# Replacements in a minibinder against a Nudix hydrolase domain

The target was a Nudix hydrolase domain-containing protein from Candidatus Kaiserbacteria.

Target sequence: MKLFVGAKALVHYKGKILLVRESDNYEEGAQSGKWDVVGGRIESSEEVRDGLVREVEEESGLSVAPVHLMGAFDGFPVIKGEKCHVVRLYFLCEATTDEVVLSKDHDEFLWIEPQNSGDLVLMDDIAEMLKAVATLISRVS

Starting sequence of the 93-residue minibinder: SELEKQIAEIIAKAKKQLLKEEYGVNEEGRKVLTNEQFLRVMRVFDKGMKKFIEENGIGEEELKKRRKAFLKLIKYEKGEYYVNWSELEEESQ

Modelled complex:
């Protein structure tokens, strides 16, 4: 079974976390896709934090400092007809601006307060990570 | 051009902040920055660029290109922020 490692960034700026939504060709009437964070697969020749910083820049145009490993999750999806083991690592990352330039892979972004996700449809990983970040950020005030 | 001169002044201010930082030296003898030092430098750059964009209306792609060019001076690698000293010295000549 192939193993892949993905690194996901909880990009923080002034009390808010960056969320992104994948571009898709879905027509109106479908339920909207889930909100995600920036990040991606780590290449076999790179360290996790290096790949994370690269993916954040590619997907959002932001330069970030990875400051804390927040959590790890597993999945066993079928990719190209083959069951794979995917590990997702979440890092809290500090940004210096909120001026995002999305890649073509995403069509929308949103800066949210982590305790105020409202009606957003989130992956379970992200919902859990936002709760943890909200606790951490409130103690720095 | 006048716009290029203004961008050069923004970059020069951020480089000045970089030069003020008290670097660490890693096991390989390379100059490194902490997260706080990196963020301090990038705040100077991003603040200047935000003001420039507001005043002149340049597009988001130009901002992305300028940030990427500036980041050639400070590279995140193997968990550390490396100062690319040769690039910094070449531009100061």
């Amino acid at each position: 079974m192939k193993l892949f490692v993905g690194a996901k960034a909880l990009v923080h700026y002034k009390g808010k976390i960056l969320l992104v939504r994948e571009s898709d060709n879905y027509e109106e009437g479908a339920q909207s896709g889930k909100w995600d964070v920036v990040g991606g697969r780590i290449e076999s020749s790179e360290e996790v934090r290096d790949g994370l910083v690269r993916e954040v820049e590619e997907e959002s145009g932001l330069s970030v400092a990875p400051v804390h490993l927040m959590g790890a999750f597993d999945g066993f999806p079928v990719i190209k007809g083959e069951k794979c083991h995917v590990v997702r690592l979440y890092f809290l990352c500090e940004a210096t601006t909120d001026e995002v330039v999305l890649s073509k892979d995403h069509d929308e972004f949103l800066w949210i307060e982590p305790q105020n996700s409202g009606d957003l449809v989130l992956m379970d990983d992200i919902a859990e990570m936002l709760k943890a970040v909200a606790t951490l950020i409130s103690r720095v005030s | 051009s006048e716009l290029e001169k203004q961008i050069a002044e923004i970059i020069a201010k951020a480089k000045k902040q970089l030069l003020k930082e008290e670097y660490g030296v890693n096991e390989e003898g390379r100059k490194v920055l902490t997260n706080e030092q990196f963020l301090r430098v990038m705040r100077v750059f991003d603040k200047g660029m935000k003001k420039f964009i507001e005043e002149n209306g340049i597009g988001e792609e130009e901002l992305k290109k300028r940030r990427k060019a500036f980041l050639k001076l400070i590279k995140y690698e193997k968990g550390e922020y490396y100062v690319n000293w040769s690039e910094l010295e070449e531009e100061s000549q």

All structures and binding effects described here came from computation, and none was measured.

## 1. Glycine 79 to glutamate

Model output for glycine 79 to glutamate, in a binder loop, was probably impaired binding. Neither the starting design nor the variant could be placed reliably on the target, so contacts could not explain the difference. The starting design remained the baseline, the design on which the next variant was built and against which it was judged.

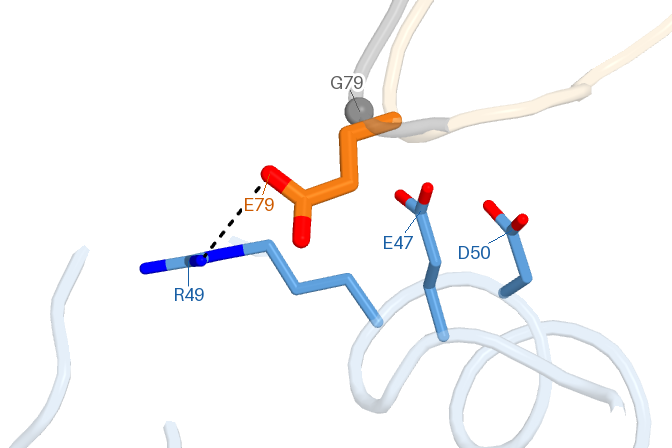
Glycine 79 to glutamate is shown near target Glu47, Arg49 and Asp50, with the old side chain gray, the new one orange and target residues blue. In every panel, a dashed line is a polar contact in that particular model; a bond that most other predictions lack is treated as absent in the text.

## 2. Leucine 71 to methionine

With leucine 71 to methionine, in the binder's third helix, the predicted association with the target improved. The leucine design had lacked a dependable placement, whereas Met71 rested against target Ser63. Methionine is longer than leucine and unbranched, which may have let it adapt to the surface around this small residue. The variant became the baseline.

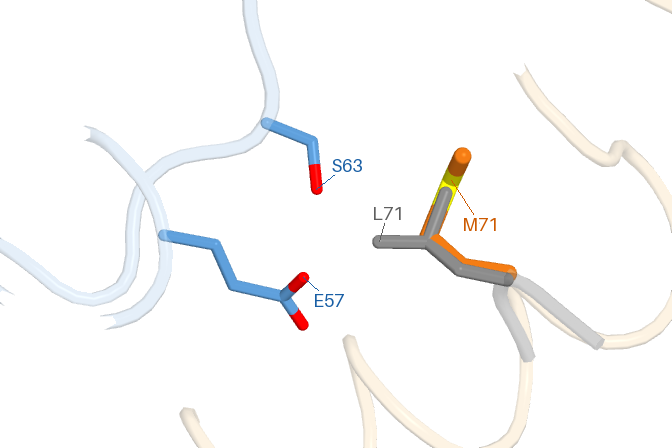
Leucine 71 to methionine is shown with target Glu57 and Ser63.

## 3. Glutamate 60 to phenylalanine and lysine 78 to arginine

The variant combining glutamate 60 to phenylalanine with lysine 78 to arginine looked like a far worse binder than the baseline in the prediction. Glu60, in the third helix, had lain against target Val101. Lys78, in a loop, had touched target Glu47 and hydrogen-bonded through its backbone to target Asp50. The variant had no trustworthy position on the target. Either larger side chain could have disturbed the fit, and both were discarded.

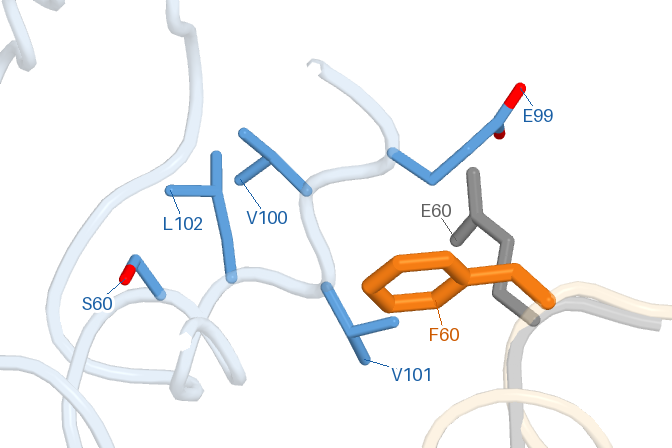
Glutamate 60 to phenylalanine is shown with the variant overlaid on the earlier design's pose, beside target Ser60, Glu99, Val100, Val101 and Leu102.

## 4. Glutamate 60 to proline

The modeled complex suggested that glutamate 60 to proline tightened binding greatly. Pro60 kept the contact with target Val101, and binder Lys64 gained one with target Gly61. Binder Glu54 also came near the like-charged target Glu99, apparently at a tolerable cost.

Position 60 lay at the start of the third helix, where proline's ring can restrain the backbone without breaking helical hydrogen bonds. A compact nonpolar residue that also steadied the helix plausibly suited the neighboring valine. Pro60 entered the baseline.

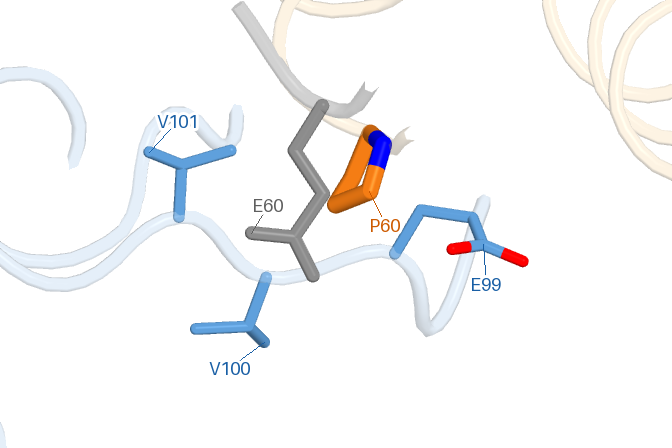
Glutamate 60 to proline is shown with target Glu99, Val100 and Val101.

## 5. Arginine 67 to glutamine

When arginine 67 to glutamine was applied to the binder, predicted binding went down sharply. Arg67, in the third helix, had hydrogen-bonded to the backbone of Gly61 in a target loop. With glutamine, the model could no longer place the binder reliably. Glutamine can donate hydrogen bonds, but it is shorter and neutral, so reach or charge may have been lacking. Arg67 was kept.

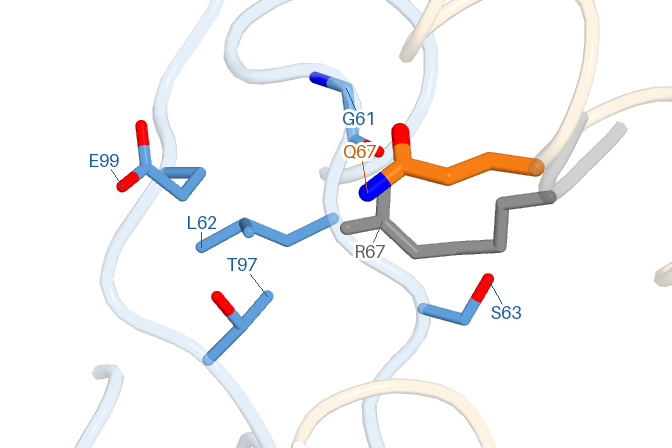
Arginine 67 to glutamine is overlaid on the earlier design's pose, with target Gly61, Leu62, Ser63, Thr97 and Glu99.

## 6. Arginine 67 to serine

Model output for arginine 67 to serine was severely impaired binding. Where arginine had bonded to the backbone of target Gly61, serine left the whole arrangement uncertain. Its hydroxyl sits close to the main chain and presumably could not span the same gap. The baseline was unchanged.

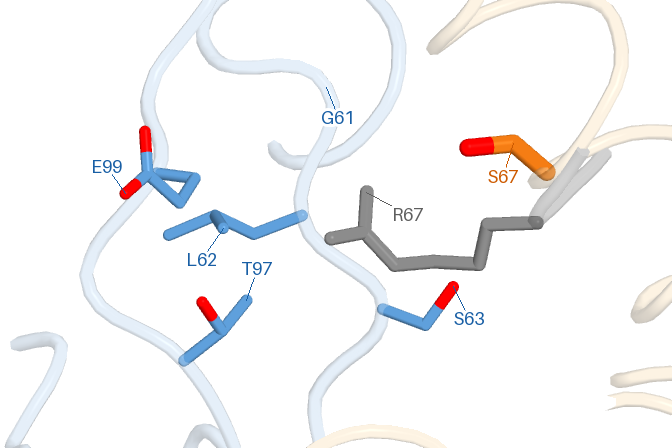
Arginine 67 to serine is overlaid on the earlier design's pose, with target Gly61, Leu62, Ser63, Thr97 and Glu99.

## 7. Aspartate 46 to glutamine

With aspartate 46 to glutamine, the computed association deteriorated greatly. Asp46, in the binder's second helix, had hydrogen-bonded to target Thr96 and fitted against both Thr96 and Thr97. The variant found no convincing placement. A short carboxylate is a good hydrogen-bond acceptor, and glutamine's extra length and neutral amide may have spoiled the geometry at this loop. Asp46 stayed.

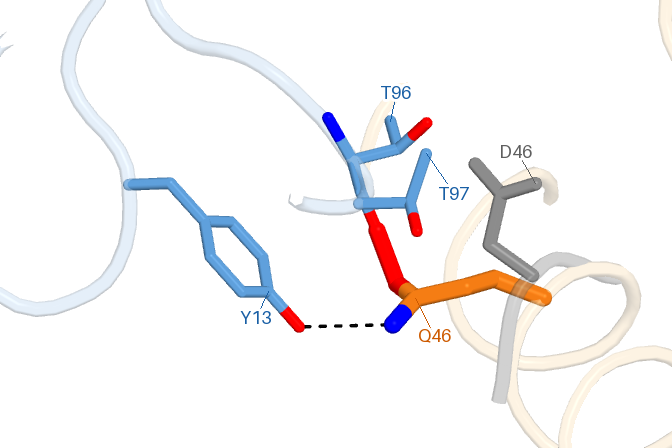
Aspartate 46 to glutamine is shown with target Tyr13, Thr96 and Thr97.

## 8. Leucine 39 to isoleucine and glutamate 77 to aspartate

The variant with leucine 39 to isoleucine and glutamate 77 to aspartate was predicted to be a much worse binder than the baseline. Leu39, in the second helix, had touched target Ala65, Glu94 and Thr96, but isoleucine retained only Glu94. Binder Asp46 also lost its packing against Thr96. In the third strand, Glu77 had only grazed target Asp50, whereas Asp77 put a negative charge close to it.

Isoleucine's branch near the backbone and repulsion between the aspartates were both plausible causes, and this variant could not separate them. Neither replacement was retained.

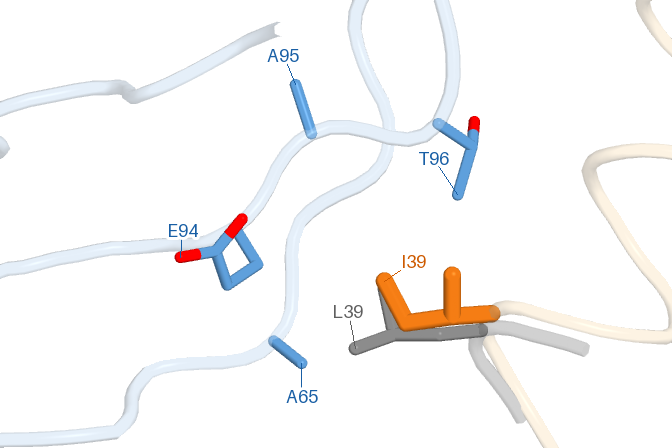
Leucine 39 to isoleucine is shown with target Ala65, Glu94, Ala95 and Thr96.

## 9. Lysine 78 to glutamate

The modeled complex suggested that lysine 78 to glutamate loosened binding substantially. The binder loop still touched target Glu47 and kept its backbone hydrogen bond to target Asp50, but it now presented a negative charge to Glu47. Because the contacts survived, charge reversal beside this acidic patch was the likeliest explanation. Lys78 remained.

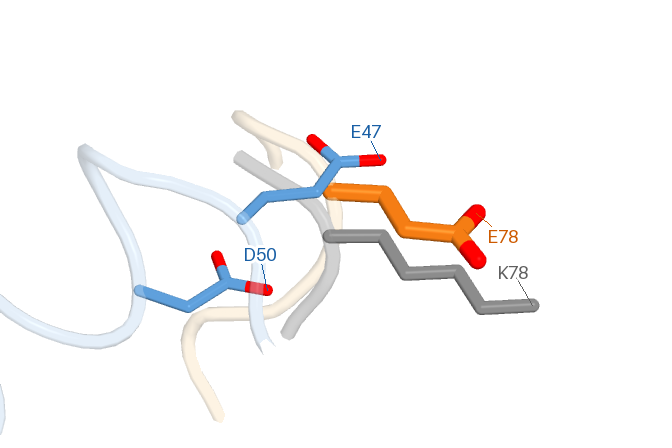
Lysine 78 to glutamate is shown with target Glu47 and Asp50.

## 10. Proline 60 to tyrosine

When proline 60 to tyrosine was applied, predicted binding fell steeply. Proline had nestled against target Val101, whereas the tyrosine variant could not be positioned with confidence. Together with the earlier variant containing phenylalanine here, this suggested that an aromatic ring was too bulky for the site. Losing proline's backbone restraint may have added to the cost. Pro60 was kept.

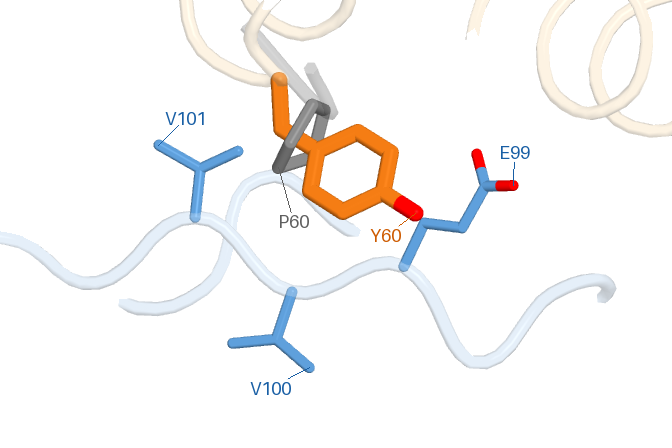
Proline 60 to tyrosine is shown with target Glu99, Val100 and Val101.

## 11. Arginine 67 to phenylalanine

Model output for arginine 67 to phenylalanine was greatly impaired binding, and the docking became uncertain. Phenylalanine's side chain has no donor to reproduce arginine's hydrogen bond to the backbone of target Gly61. Bulk alone appeared to be no substitute, and the baseline kept Arg67.

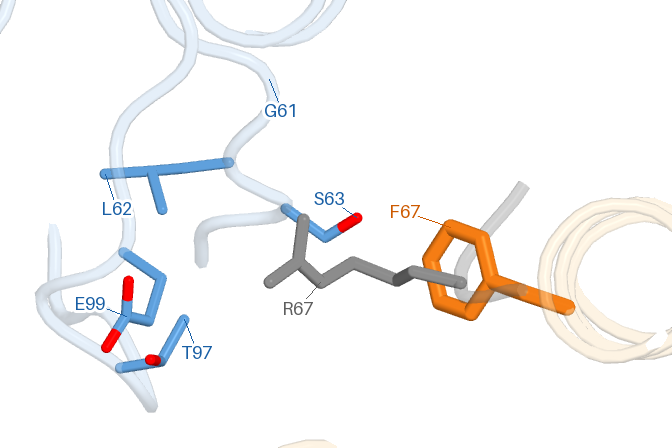
Arginine 67 to phenylalanine is overlaid on the earlier design's pose, with target Gly61, Leu62, Ser63, Thr97 and Glu99.

## 12. Lysine 64 to arginine

With lysine 64 to arginine, in the third helix, the modeled association improved. Lysine had lain against target Gly61 and Val101. Arginine preserved those contacts and added a salt bridge to target Glu57 and a hydrogen bond to that residue's backbone. Elsewhere, binder Glu61 gained contact with Val101, while binder Leu39 lost contact with target Thr96.

Both side chains are positive, so the advantage probably came from arginine's broad guanidinium group, which can engage a carboxylate and a backbone carbonyl together. Arg64 joined the baseline.

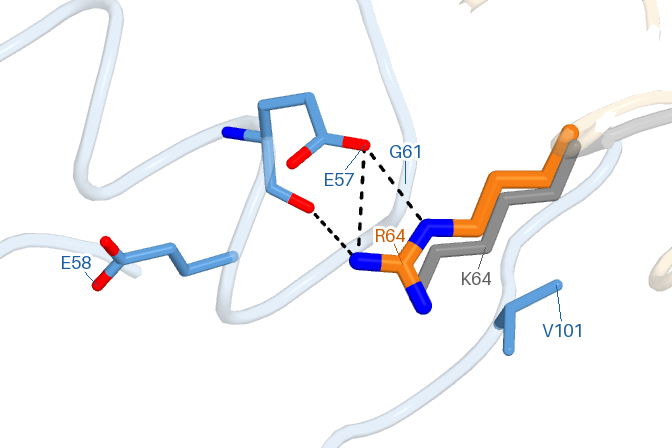
Lysine 64 to arginine is shown with target Glu57, Glu58, Gly61 and Val101.

## 13. Tyrosine 23 to phenylalanine

The tyrosine 23 to phenylalanine variant looked about equal to the baseline in predicted binding. Neither residue at this binder loop position made lasting contact with the target, so removing the hydroxyl had little to alter at the interface. Tyr23 stayed.

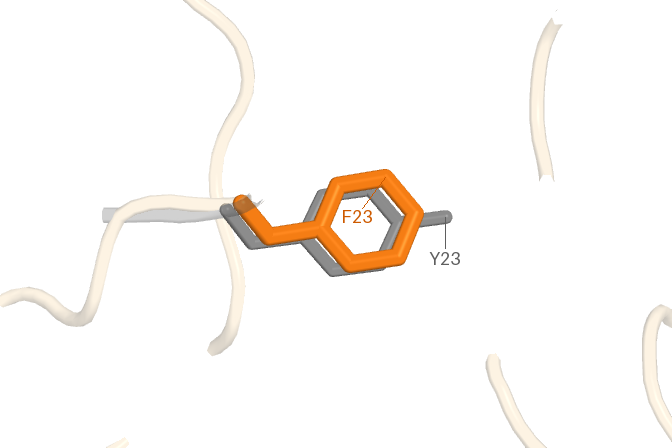
Tyrosine 23 to phenylalanine is shown with no target residue near enough to draw.

## 14. Lysine 20 to alanine and glycine 59 to serine

The modeled complex suggested that lysine 20 to alanine, together with glycine 59 to serine, left binding essentially unchanged. Position 20 lay in the first helix and position 59 in the loop before the third, and neither consistently touched the target before or after. Binder Pro60 and Glu61 lost contact with target Val101 without an evident penalty, hinting that proline's value lay partly in shaping the backbone. The pair was not adopted.

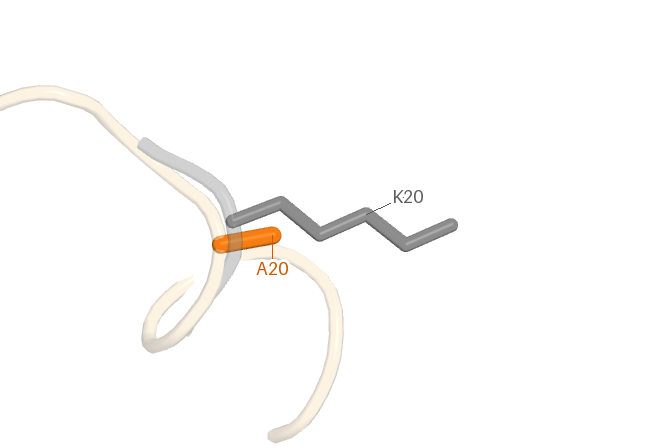
Lysine 20 to alanine is shown with no target residue within drawing range.

## 15. Tyrosine 81 to phenylalanine and glutamate 89 to alanine

When tyrosine 81 to phenylalanine and glutamate 89 to alanine were applied together, predicted binding went up. In the fourth strand, Phe81 rested on target Ala65 as tyrosine had. Position 89, in the fourth helix, made no persistent target contact with either residue. Binder Leu39 regained contact with target Thr96, and binder Met71 was again seen against target Ser63.

A ring without a hydroxyl may have suited the nonpolar alanine, while Ala89 may have stabilized its helix or helped by removing a negative charge. Neither could be credited alone, and both entered the baseline.

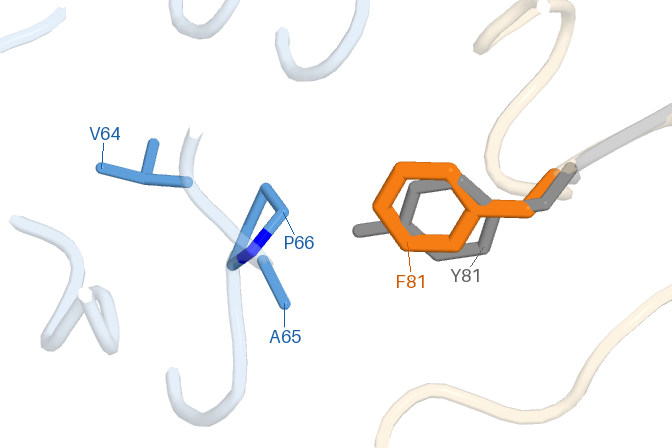
Tyrosine 81 to phenylalanine is shown with target Val64, Ala65 and Pro66.

## 16. Arginine 67 to methionine

Model output for arginine 67 to methionine was drastically impaired binding, with no reliable placement. Methionine is long and flexible but cannot donate arginine's hydrogen bond to the backbone of target Gly61. Taken with glutamine, serine and phenylalanine, it suggested that the site needed length combined with a positively charged donor. Arg67 was retained.

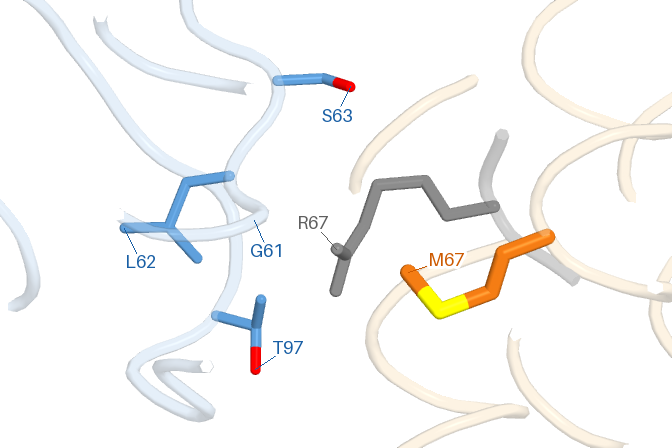
Arginine 67 to methionine is overlaid on the earlier design's pose, with target Gly61, Leu62, Ser63 and Thr97.

## 17. Glutamate 61 to lysine

With glutamate 61 to lysine, in the binder's third helix, the predicted association seemed to hold. Both side chains touched target Val101, although binder Pro60 lost that contact in the variant. The valine probably met the hydrocarbon portion common to both residues, making the terminal charge unimportant. Glu61 stayed.

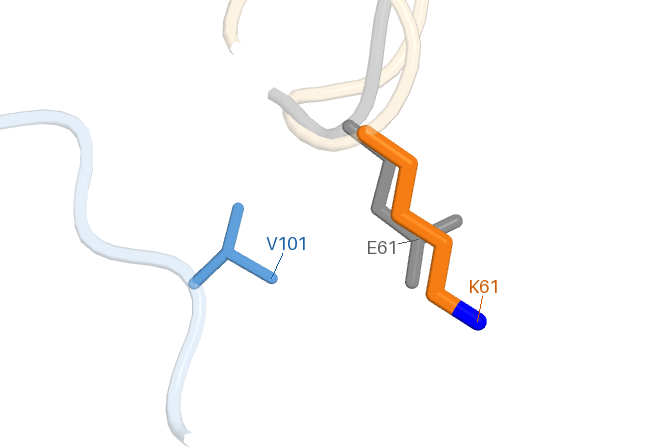
Glutamate 61 to lysine is shown with target Val101.

## 18. Valine 25 to lysine

The valine 25 to lysine variant looked like neither a better nor a worse binder in the model. This position in the first strand made no sustained target contact with either residue, so the added charge presumably had no partner. The baseline was unchanged.

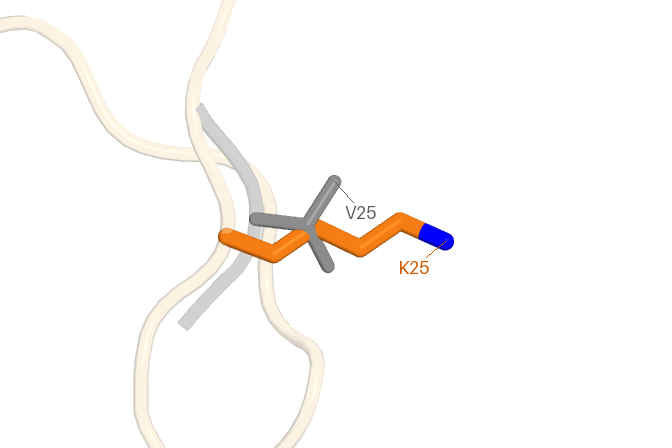
Valine 25 to lysine is shown with no target residue close enough to include.

## The resulting design and the target's preferences

The best design was the baseline established by variant 15, carrying Pro60, Arg64, Met71, Phe81 and Ala89. It was predicted to bind far better than the starting design, and its interface was modeled with confidence.

Final sequence: SELEKQIAEIIAKAKKQLLKEEYGVNEEGRKVLTNEQFLRVMRVFDKGMKKFIEENGIGPEELRKRRKAFMKLIKYEKGEFYVNWSELAEESQ

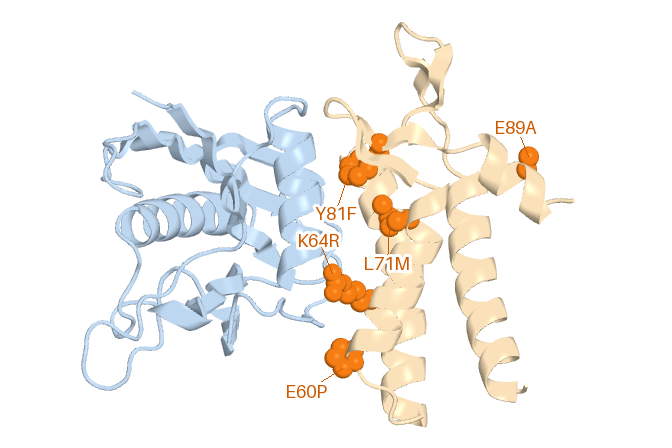
The whole final complex is shown with the target pale blue, the binder pale orange and the side chains that differ from the start as orange spheres.

Along the binder's third helix, the predictions favored long, positively charged donors: Arg67 for the backbone of target Gly61, and Arg64 for target Glu57. They also favored a compact proline at position 60, near target Val101, and a flexible methionine at 71, against target Ser63. Binder position 61 accepted either charge.

In the second helix, the model preferred the short acceptor Asp46 at target Thr96 and Thr97. Binder Leu39 lay across target Ala65, Glu94 and Thr96, and binder Phe38 and the strand residue Phe81 gave Ala65 further nonpolar cover. Positions 39 and 81 were changed only alongside other replacements, so their preferences were less certain. Other contacts were never tested by replacement, including binder Asn35 with the backbone of target Pro66, binder Lys50 with target Asp98, and binder Tyr76 with target Arg49, Asp50, Val53 and Pro66.

At target Glu47 and Asp50, the predictions favored lysine at binder position 78, in a loop where the backbones of Lys78 and Gly79 hydrogen-bonded to Asp50. They argued against adding negative charge near that patch, most clearly at 78 and tentatively at 77 and 79. They also argued against aromatic bulk at 60, glutamine at 46, and any neutral substitute tried for Arg67.